# Side-chain choices in an antibody against DOPA 4,5-dioxygenase

The target is DOPA 4,5-dioxygenase from Acinetobacter. The site centres on a helical stretch where hydrophobic and charged side chains lie close together, and the binder is an antibody Fv.

Target sequence: MDHRPDKLFLIYHLHFFFDLEETEYVHKIHEKVTNQISHLAKIFPLLLRPAGPLPKPMFMLEFSKDVMSEIILFFKQYEENYSILIHPELANEVLAHTDHSIWMGKRIPLRLEYLT

Starting design: VH: EVQLLESGGGLVQPGGSLRLSCAASGFTLSNYDMSWVRQAPGKGLEWVSSILRILGYTYYADSVKGRFTISRDNSKNTLYLQMNSLRAEDTAVYYCAREQQPPGTNVRYMGVWGQGTTVTVSS VL: QAVLTQPASLSASPGASASLTCTLRSGIDVEESSIYWYQQKPGSPPQYLLRYLTDSNKQQGSGVPSRFSGSKDASANAGILLISGLQSEDEADYYCMIGHRGLYVFGGGTKLTVL

Backbone model:
């Protein structure tokens, strides 16, 4: 069996959190993301309510580890005003959202009970 | 007091190597994005390389990619620039700089600079 | 094909205003770009002045006098640094900077002379 640790971390999700009051502006951010980095990531629509472990409205990206540095650099412009979670896609979802997660901006509490 | 102090500049022949150091004090270097910016004599500023707090990802200007390596040693609170295959056009004052983001903004600027160290590449 | 273009020099009288331009390459829209400005005096590292995106989204550097301000000329695809009430200590080199595809890009700089 080929044990290459980076294979366990091949696909990542990014969650861009916001408050409902910001929705109109975040639609404009989402358009910019779609226009400028859709060649790097699959970009999902805004979800305007909590879902599972995700406590606030957000939109999501799915992308390969190989483009992580470009994704992080693009989202640096938003980290002073938004909370952004990046985590690997793992079978152990608690570890993915805790020990293996990356936060840009202010860390927010996740609803981890929804992962067990 | 936040300070950056560059060292390691000097005279070197084309094709040679140098390692620049930037000693940081008054803050933990790995908590910030750090950059090298250079200025050739009588010329403008040119961004050279950055290393991010997040995962230590590195970025390089096209003019130095493949020849220069930015790194940090967190135990020494020191940023480095390894410069290989040096060319005459690499002659410059090299500054290290700390990126700053004022709270509550998306502003990113280089707010803390060292005094610079001079690299001269001459045959 | 420079990403940012600044005039090499500009002269203005004490008490007057100087308007320093930073023109973005075709294909980069100034209206979507944060324009950062730095001042550099001889023998010193650069010093951050201000950032301008819009009138409602701008930031003045700490200790930077209000006579320094940013704006844009959309028809010229240019950022503008306005210095009003020019003083002799404003004689310096001025650089614009943007983030472009995740990289930092400086203009060539403008030497401002106060005569």
């Amino acid at each position: 069996m080929d044990h290459r640790p980076d294979k366990l971390f091949l696909i990542y999700h990014l969650h861009f959190f916001f408050d409902l009051e910001e929705t109109e502006y975040v639609h404009k951010i989402h358009e910019k993301v779609t226009n400028q980095i859709s060649h790097l990531a699959k970009i999902f629509p805004l979800l305007l309510r909590p879902a599972g472990p995700l406590p606030k409205p957000m939109f999501m990206l799915e992308f390969s580890k190989d483009v992580m540095s470009e994704i992080i650099l693009f989202f640096k412009q938003y980290e002073e005003n938004y909370s952004i979670l990046i985590h690997p896609e793992l079978a152990n979802e608690v570890l993915a959202h805790t020990d293996h997660s990356i936060w840009m901006g202010k860390r927010i509490p996740l609803r981890l009970e929804y992962l067990t | 007091e936040v300070q950056l102090l560059e060292s390691g500049g000097g005279l070197v022949q084309p094709g040679g190597s140098l390692r620049l150091s930037c000693a940081a004090s008054g803050f933990t270097l790995s908590n910030y994005d750090m950059s090298w910016v250079r200025q050739a004599p009588g010329k403008g500023l040119e961004w050279v390389s950055s290393i991010l707090r997040i995962l230590g990802y590195t970025y390089y200007a096209d003019s130095v990619k493949g020849r220069f390596t930015i790194s940090r040693d967190n135990s020494k609170n020191t940023l480095y620039l390894q410069m290989n295959s040096l060319r005459a056009e690499d002659t410059a004052v090299y500054y290290c700089a700390r990126e700053q983001q004022p709270p509550g903004t998306n502003v990113r600027y280089m707010g803390v600079w060292g005094q610079g160290t001079t690299v001269t590449v001459s045959s | 094909q420079a990403v940012l273009t600044q005039p090499a020099s500009l002269s203005a009288s004490p008490g007057a205003s100087a308007s320093l331009t930073c023109t973005l390459r075709s294909g980069i829209d100034v209206e979507e770009s944060s324009i950062y400005w730095y001042q550099q005096k001889p023998g010193s590292p650069p010093q951050y002045l201000l950032r301008y995106l819009t009138d409602s989204n701008k930031q003045q550097g700490s200790g930077v006098p209000s006579r320094f301000s940013g704006s844009k000329d959309a028809s010229a695809n240019a950022g503008i640094l306005l210095i009003s009430g020019l003083q002799s200590e404003d004689e310096a080199d001025y650089y614009c900077m943007i983030g472009h595809r995740g990289l930092y890009v400086f203009g060539g700089g403008t030497k401002l002379t106060v005569l």

All structures and binding outcomes here are predictions, with no experimental measurements behind them. H: and L: mark the binder's heavy and light chains, and unprefixed residues belong to the target. Numbering runs sequentially along each chain.

At the start, the CDR-H2 residues H:L52, H:I54, H:L55, H:Y57 and H:Y59 together cover M68, S69, I72, L73, K76 and I102. H:D33 and H:E99 form salt bridges with K76, while H:R108 pairs with E79. This design is the first running best.

## 1. H:Y59→W

With H:Y59→W, predicted binding is weaker. The CDR-H2 tyrosine hydrogen-bonds to the S69 backbone and rests against S69 and L73. The variant cannot be placed reliably, but tryptophan is larger and lacks the hydroxyl, so it probably cannot do both jobs.

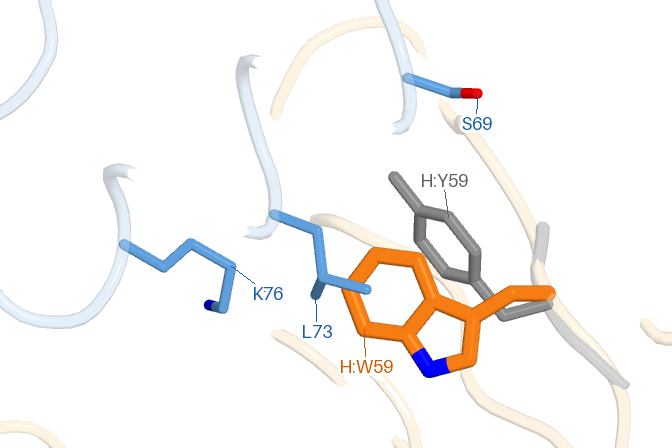
H:Y59→W overlaid on the earlier pose, with the old side chain gray, the new one orange, and target residues S69, L73 and K76 blue. Dashes in these pictures mark polar contacts in a single prediction; a bond that most other predictions lack is treated as absent in the text.

## 2. H:R53→S

H:R53→S weakens the modelled interaction. This CDR-H2 arginine only grazes E79 and W103, and the serine variant's pose is uncertain. Losing a positive charge near E79 may matter, though such light contact explains little.

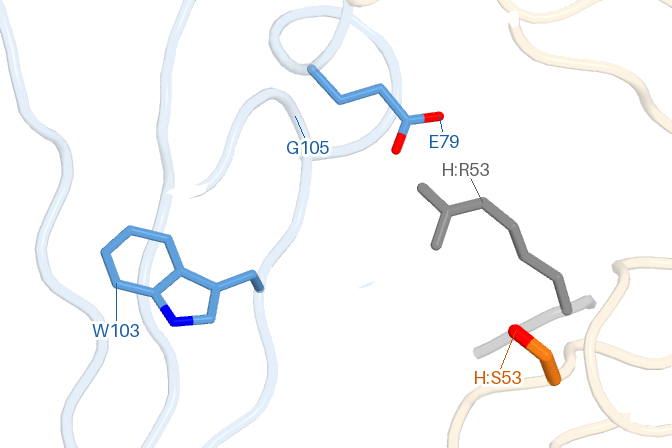
H:R53→S beside E79, W103 and G105.

## 3. H:R108→Y

After H:R108→Y in CDR-H3, predicted binding is weaker. Arginine lies against E79 and forms a salt bridge with it. No dependable pose emerges for tyrosine, but a neutral ring cannot supply that charge pair, a likely cost.

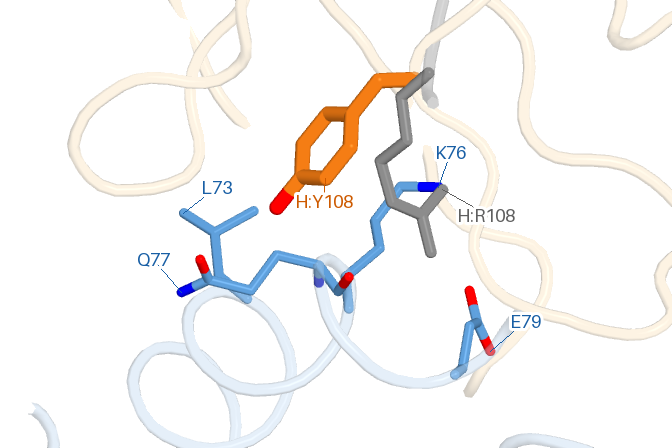
H:R108→Y with L73, K76, Q77 and E79.

## 4. H:D33→W

The modelled interaction gets weaker with H:D33→W. The CDR-H1 aspartate pairs with K76, although it also sits near the like-charged E79. The new geometry is unresolved; losing the salt bridge and adding bulk plausibly outweigh any relief from repulsion.

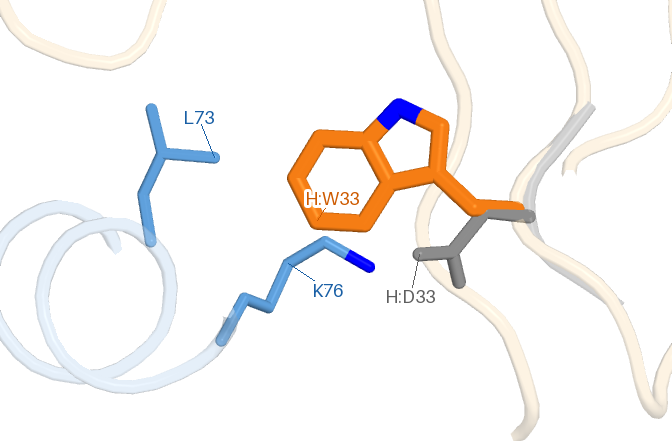
H:D33→W overlaid on the earlier pose, near L73 and K76.

## 5. H:Q101→P

H:Q101→P gives weaker predicted binding. The glutamine has no persistent contact with the target and the variant has no reliable placement, so contacts do not explain this. Proline might restrict the CDR-H3 backbone unfavorably.

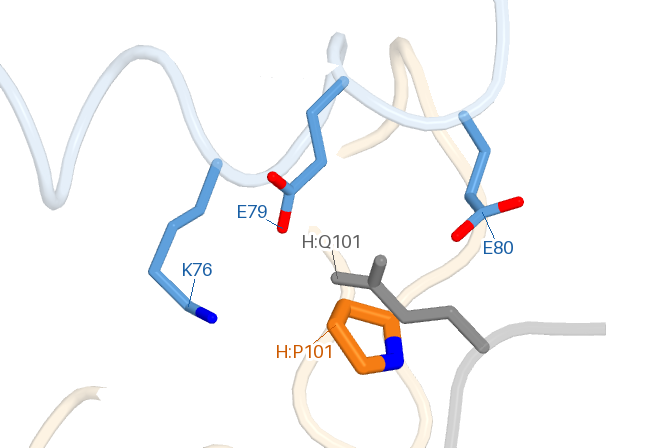
H:Q101→P on the earlier pose, with K76, E79 and E80.

## 6. H:R108→M + L:L103→H

Together, H:R108→M + L:L103→H weaken the modelled interaction. Methionine keeps a long side chain but cannot form the salt bridge to E79, while histidine replaces a CDR-L3 leucine that brushes L73. The resulting pose is uncertain, and neither substitution can be blamed separately.

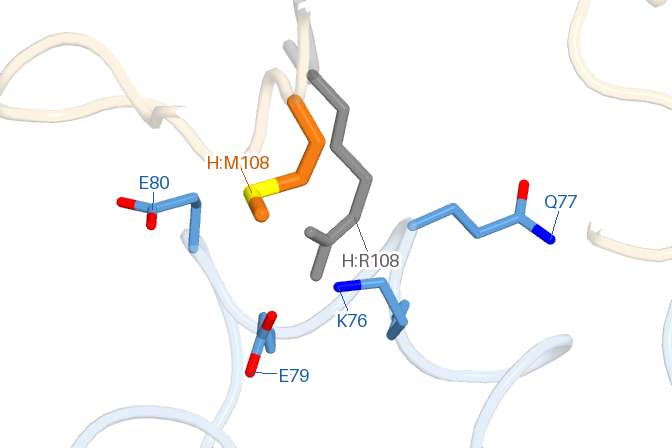
H:R108→M on the earlier pose, with K76, Q77, E79 and E80.

## 7. H:Q101→R

Predicted binding is weaker for H:Q101→R. There is no stable glutamine contact to lose and no trustworthy arginine pose to inspect. Since two very different replacements both fare worse, glutamine may help maintain the loop's shape.

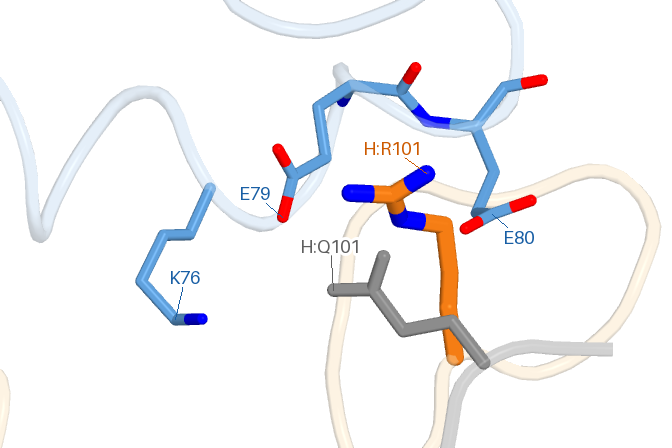
H:Q101→R on the earlier pose, with K76, E79 and E80.

## 8. H:N106→G

With H:N106→G, predicted binding is stronger, and this variant becomes the running best. The CDR-H3 asparagine only skims E80 and N81, whereas glycine makes a backbone-to-backbone hydrogen bond with E80. Its flexibility may let the two main chains align.

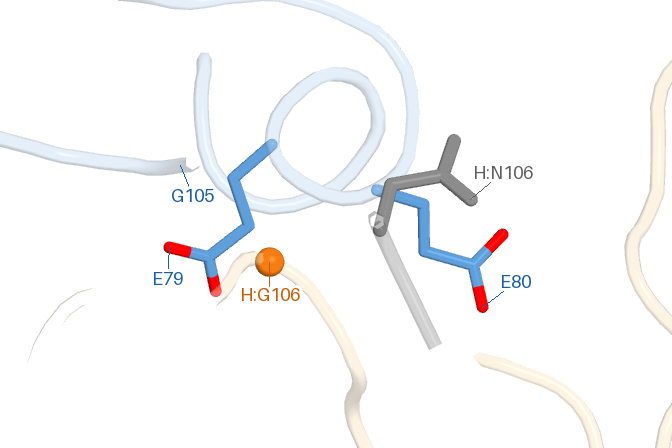
H:N106→G near E79, E80 and G105, with the old binder overlaid on the new pose.

## 9. L:G102→Y

L:G102→Y makes the modelled interaction much weaker. This CDR-L3 glycine lies just within reach of L73 and K76. The variant cannot be positioned with confidence, but there may be no room for a ring, or the loop may need glycine's backbone freedom.

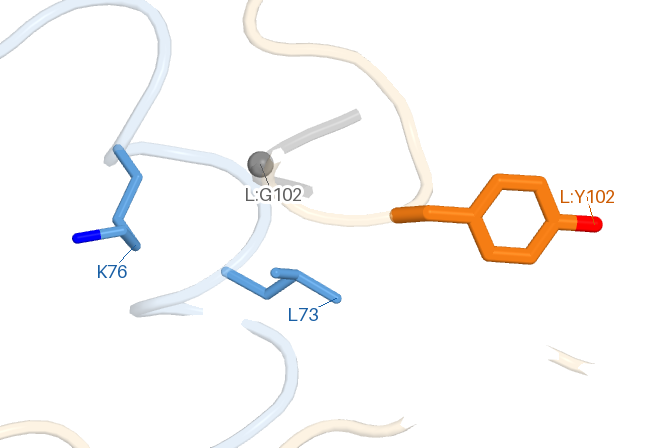
L:G102→Y on the earlier pose, beside L73 and K76.

## 10. L:E32→L + L:G99→L

Predicted binding is much stronger with L:E32→L + L:G99→L, and both substitutions join the running best. In CDR-L1, a glutamate that grazes Y25 and K32 gives way to a leucine nestled against Y25 and K28. Leucine suits an aromatic ring and the hydrocarbon stem of a lysine.

In CDR-L3, L:G99 has no lasting target contact, but leucine there reaches Q77. Nearby, L:Y104 also settles against K76. Broader light-chain packing probably explains the gain, although each substitution's share is unknown.

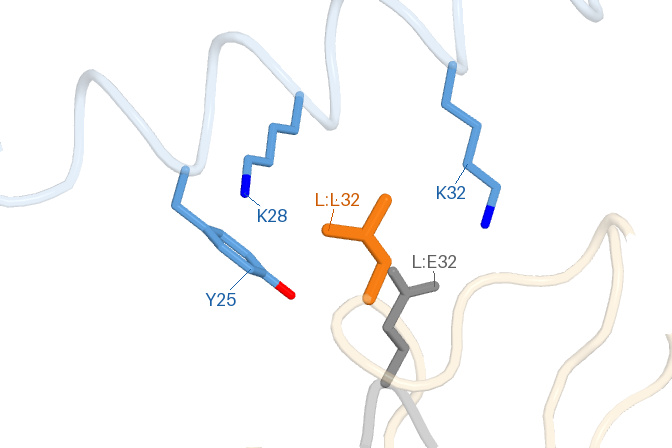
L:E32→L with Y25, K28 and K32.

## 11. H:R108→D

The modelled interaction gets far weaker with H:R108→D. In the running best, arginine lies against K76, E79 and E80, pairing with E79 despite the nearby positive charge of K76. Aspartate's placement is uncertain, but it would trade that salt bridge for a negative charge near two glutamates. Every replacement tried here removes the positive charge, which suggests that the charge matters.

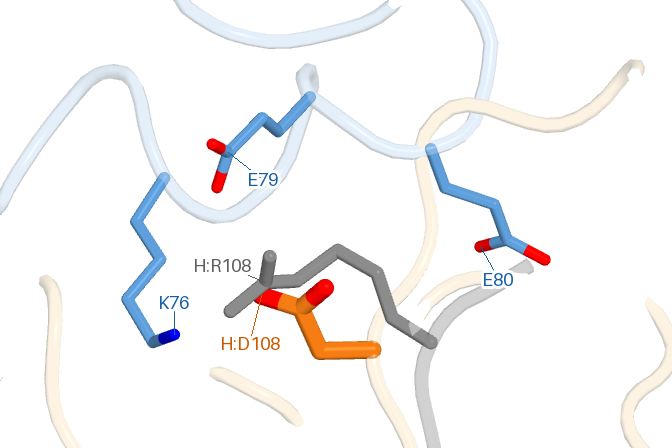
H:R108→D on the earlier pose, with K76, E79 and E80.

## 12. L:L53→F

L:L53→F leaves predicted binding weaker. The CDR-L2 leucine makes marginal contact with Y25 and N81, and phenylalanine sits more fully against N81. Elsewhere, however, H:R53 loses a salt bridge to E79, H:I54 loses its packing with I72, and H:L55 with I102. The larger ring may shift the whole Fv, buying a local contact at the heavy chain's expense.

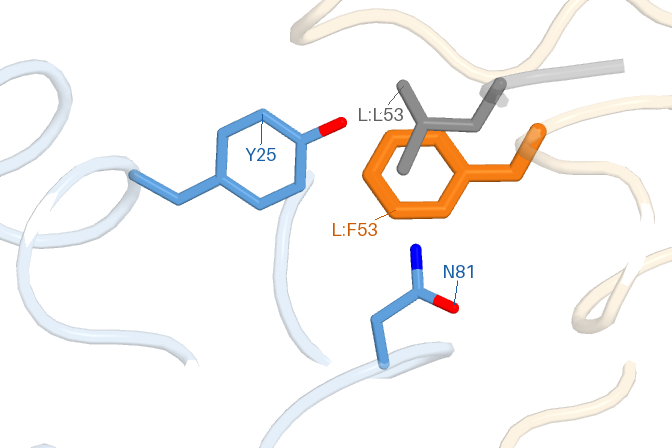
L:L53→F beside Y25 and N81.

## 13. H:G106→N

With H:G106→N, the modelled interaction gets much stronger, so the running best regains its original asparagine. By now glycine only brushes E80 and N81, without the backbone hydrogen bond seen in variant 8. Asparagine rests against E80, H:I54 gains M104, and L:R101 gains Q36. L:R51 exchanges packing against E80 for a hydrogen bond to N81, and H:R108 no longer sits close to the like-charged K76.

The preference at this position thus reverses once the two light-chain leucines are present, perhaps because they change how the Fv sits.

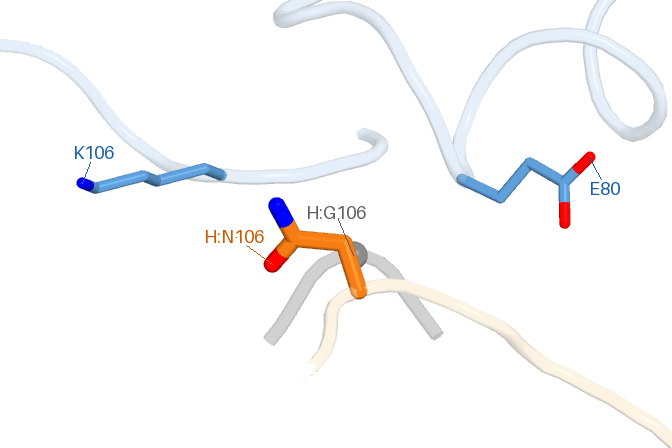
H:G106→N with E80 and K106.

## 14. L:G102→T

Predicted binding is weaker after L:G102→T. Glycine lightly contacts L73, F74, K76 and Q77, while threonine grazes only L73. L:L99 and L:L103 gain packing with K76, but L:Y104 loses it and L:R101 leaves Q36. Even a modest side chain appears to rearrange CDR-L3.

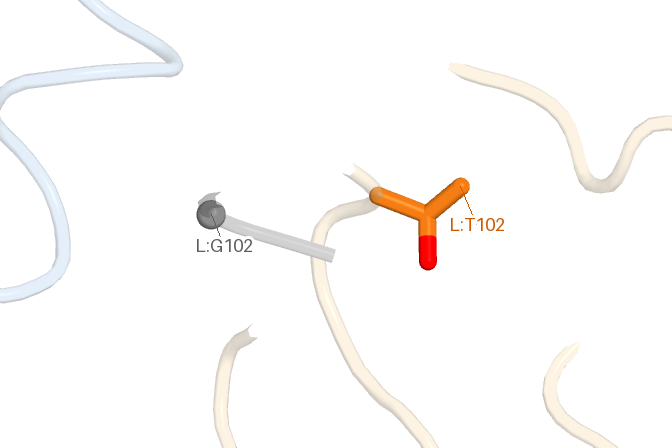
L:G102→T, with the old binder overlaid on the new pose and no target residue near enough to draw.

## 15. L:S34→K + L:G102→V

L:S34→K + L:G102→V make predicted binding much weaker. The CDR-L1 serine hydrogen-bonds to E80; lysine instead lies against E80, forms a salt bridge with it and hydrogen-bonds to the Q77 backbone. Valine, however, keeps none of glycine's light contacts. The L:R51 hydrogen bond to N81 disappears, as does packing of L:R101 with Q36 and L:Y104 with K76.

Those packing losses echo variant 14 and cast suspicion on valine, but lysine is never tested alone and may contribute.

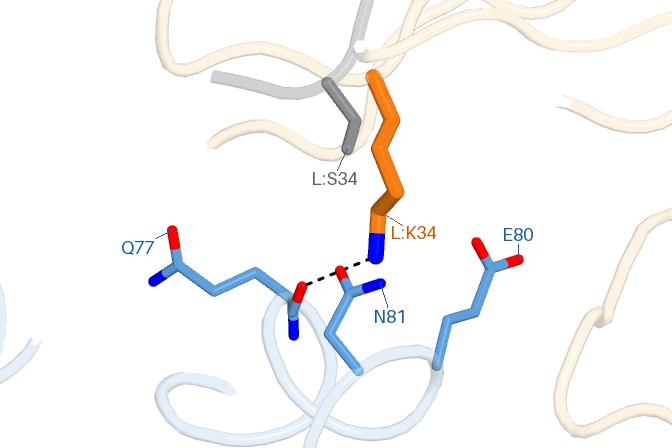
L:S34→K with Q77, E80 and N81.

## What the predictions favor

The overall best is variant 13, with much stronger predicted binding than the start. It differs from the start only by L:E32→L + L:G99→L.

Final design: VH: EVQLLESGGGLVQPGGSLRLSCAASGFTLSNYDMSWVRQAPGKGLEWVSSILRILGYTYYADSVKGRFTISRDNSKNTLYLQMNSLRAEDTAVYYCAREQQPPGTNVRYMGVWGQGTTVTVSS VL: QAVLTQPASLSASPGASASLTCTLRSGIDVELSSIYWYQQKPGSPPQYLLRYLTDSNKQQGSGVPSRFSGSKDASANAGILLISGLQSEDEADYYCMILHRGLYVFGGGTKLTVL

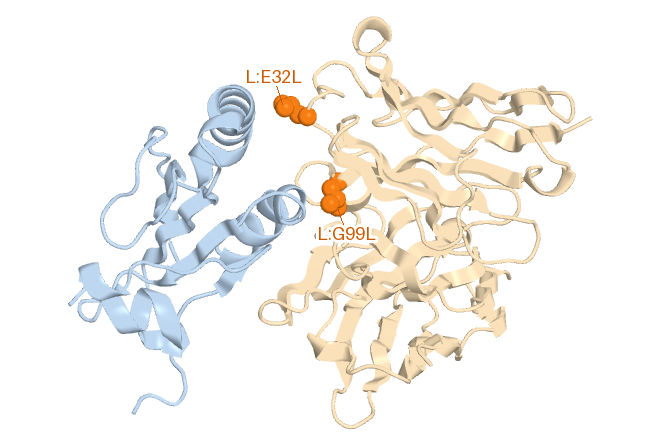
The final complex, with the target pale blue, the binder pale orange, and the side chains from L:E32→L + L:G99→L as orange spheres.

The predictions favor aliphatic and aromatic CDR-H2 side chains over M68, I72, L73, I102 and M104, including a tyrosine at H:59 that hydrogen-bonds to the S69 backbone. They also favor complementary charges, with H:D33 facing K76, and H:R53 and H:R108 facing E79.

On the light chain, leucines at L:32 and L:99, tested only together, extend packing to Y25, K28 and Q77. The E80–N81 loop is met by polar partners: L:S34, L:Y36, L:N57, the framework residue L:R51 and, with both leucines present, H:N106.

The models disfavor removing the complementary charges, enlarging H:Y59 or L:L53, and replacing H:Q101 or L:G102, even though those last two make little or no direct contact. A new local contact is best avoided when it costs established ones elsewhere.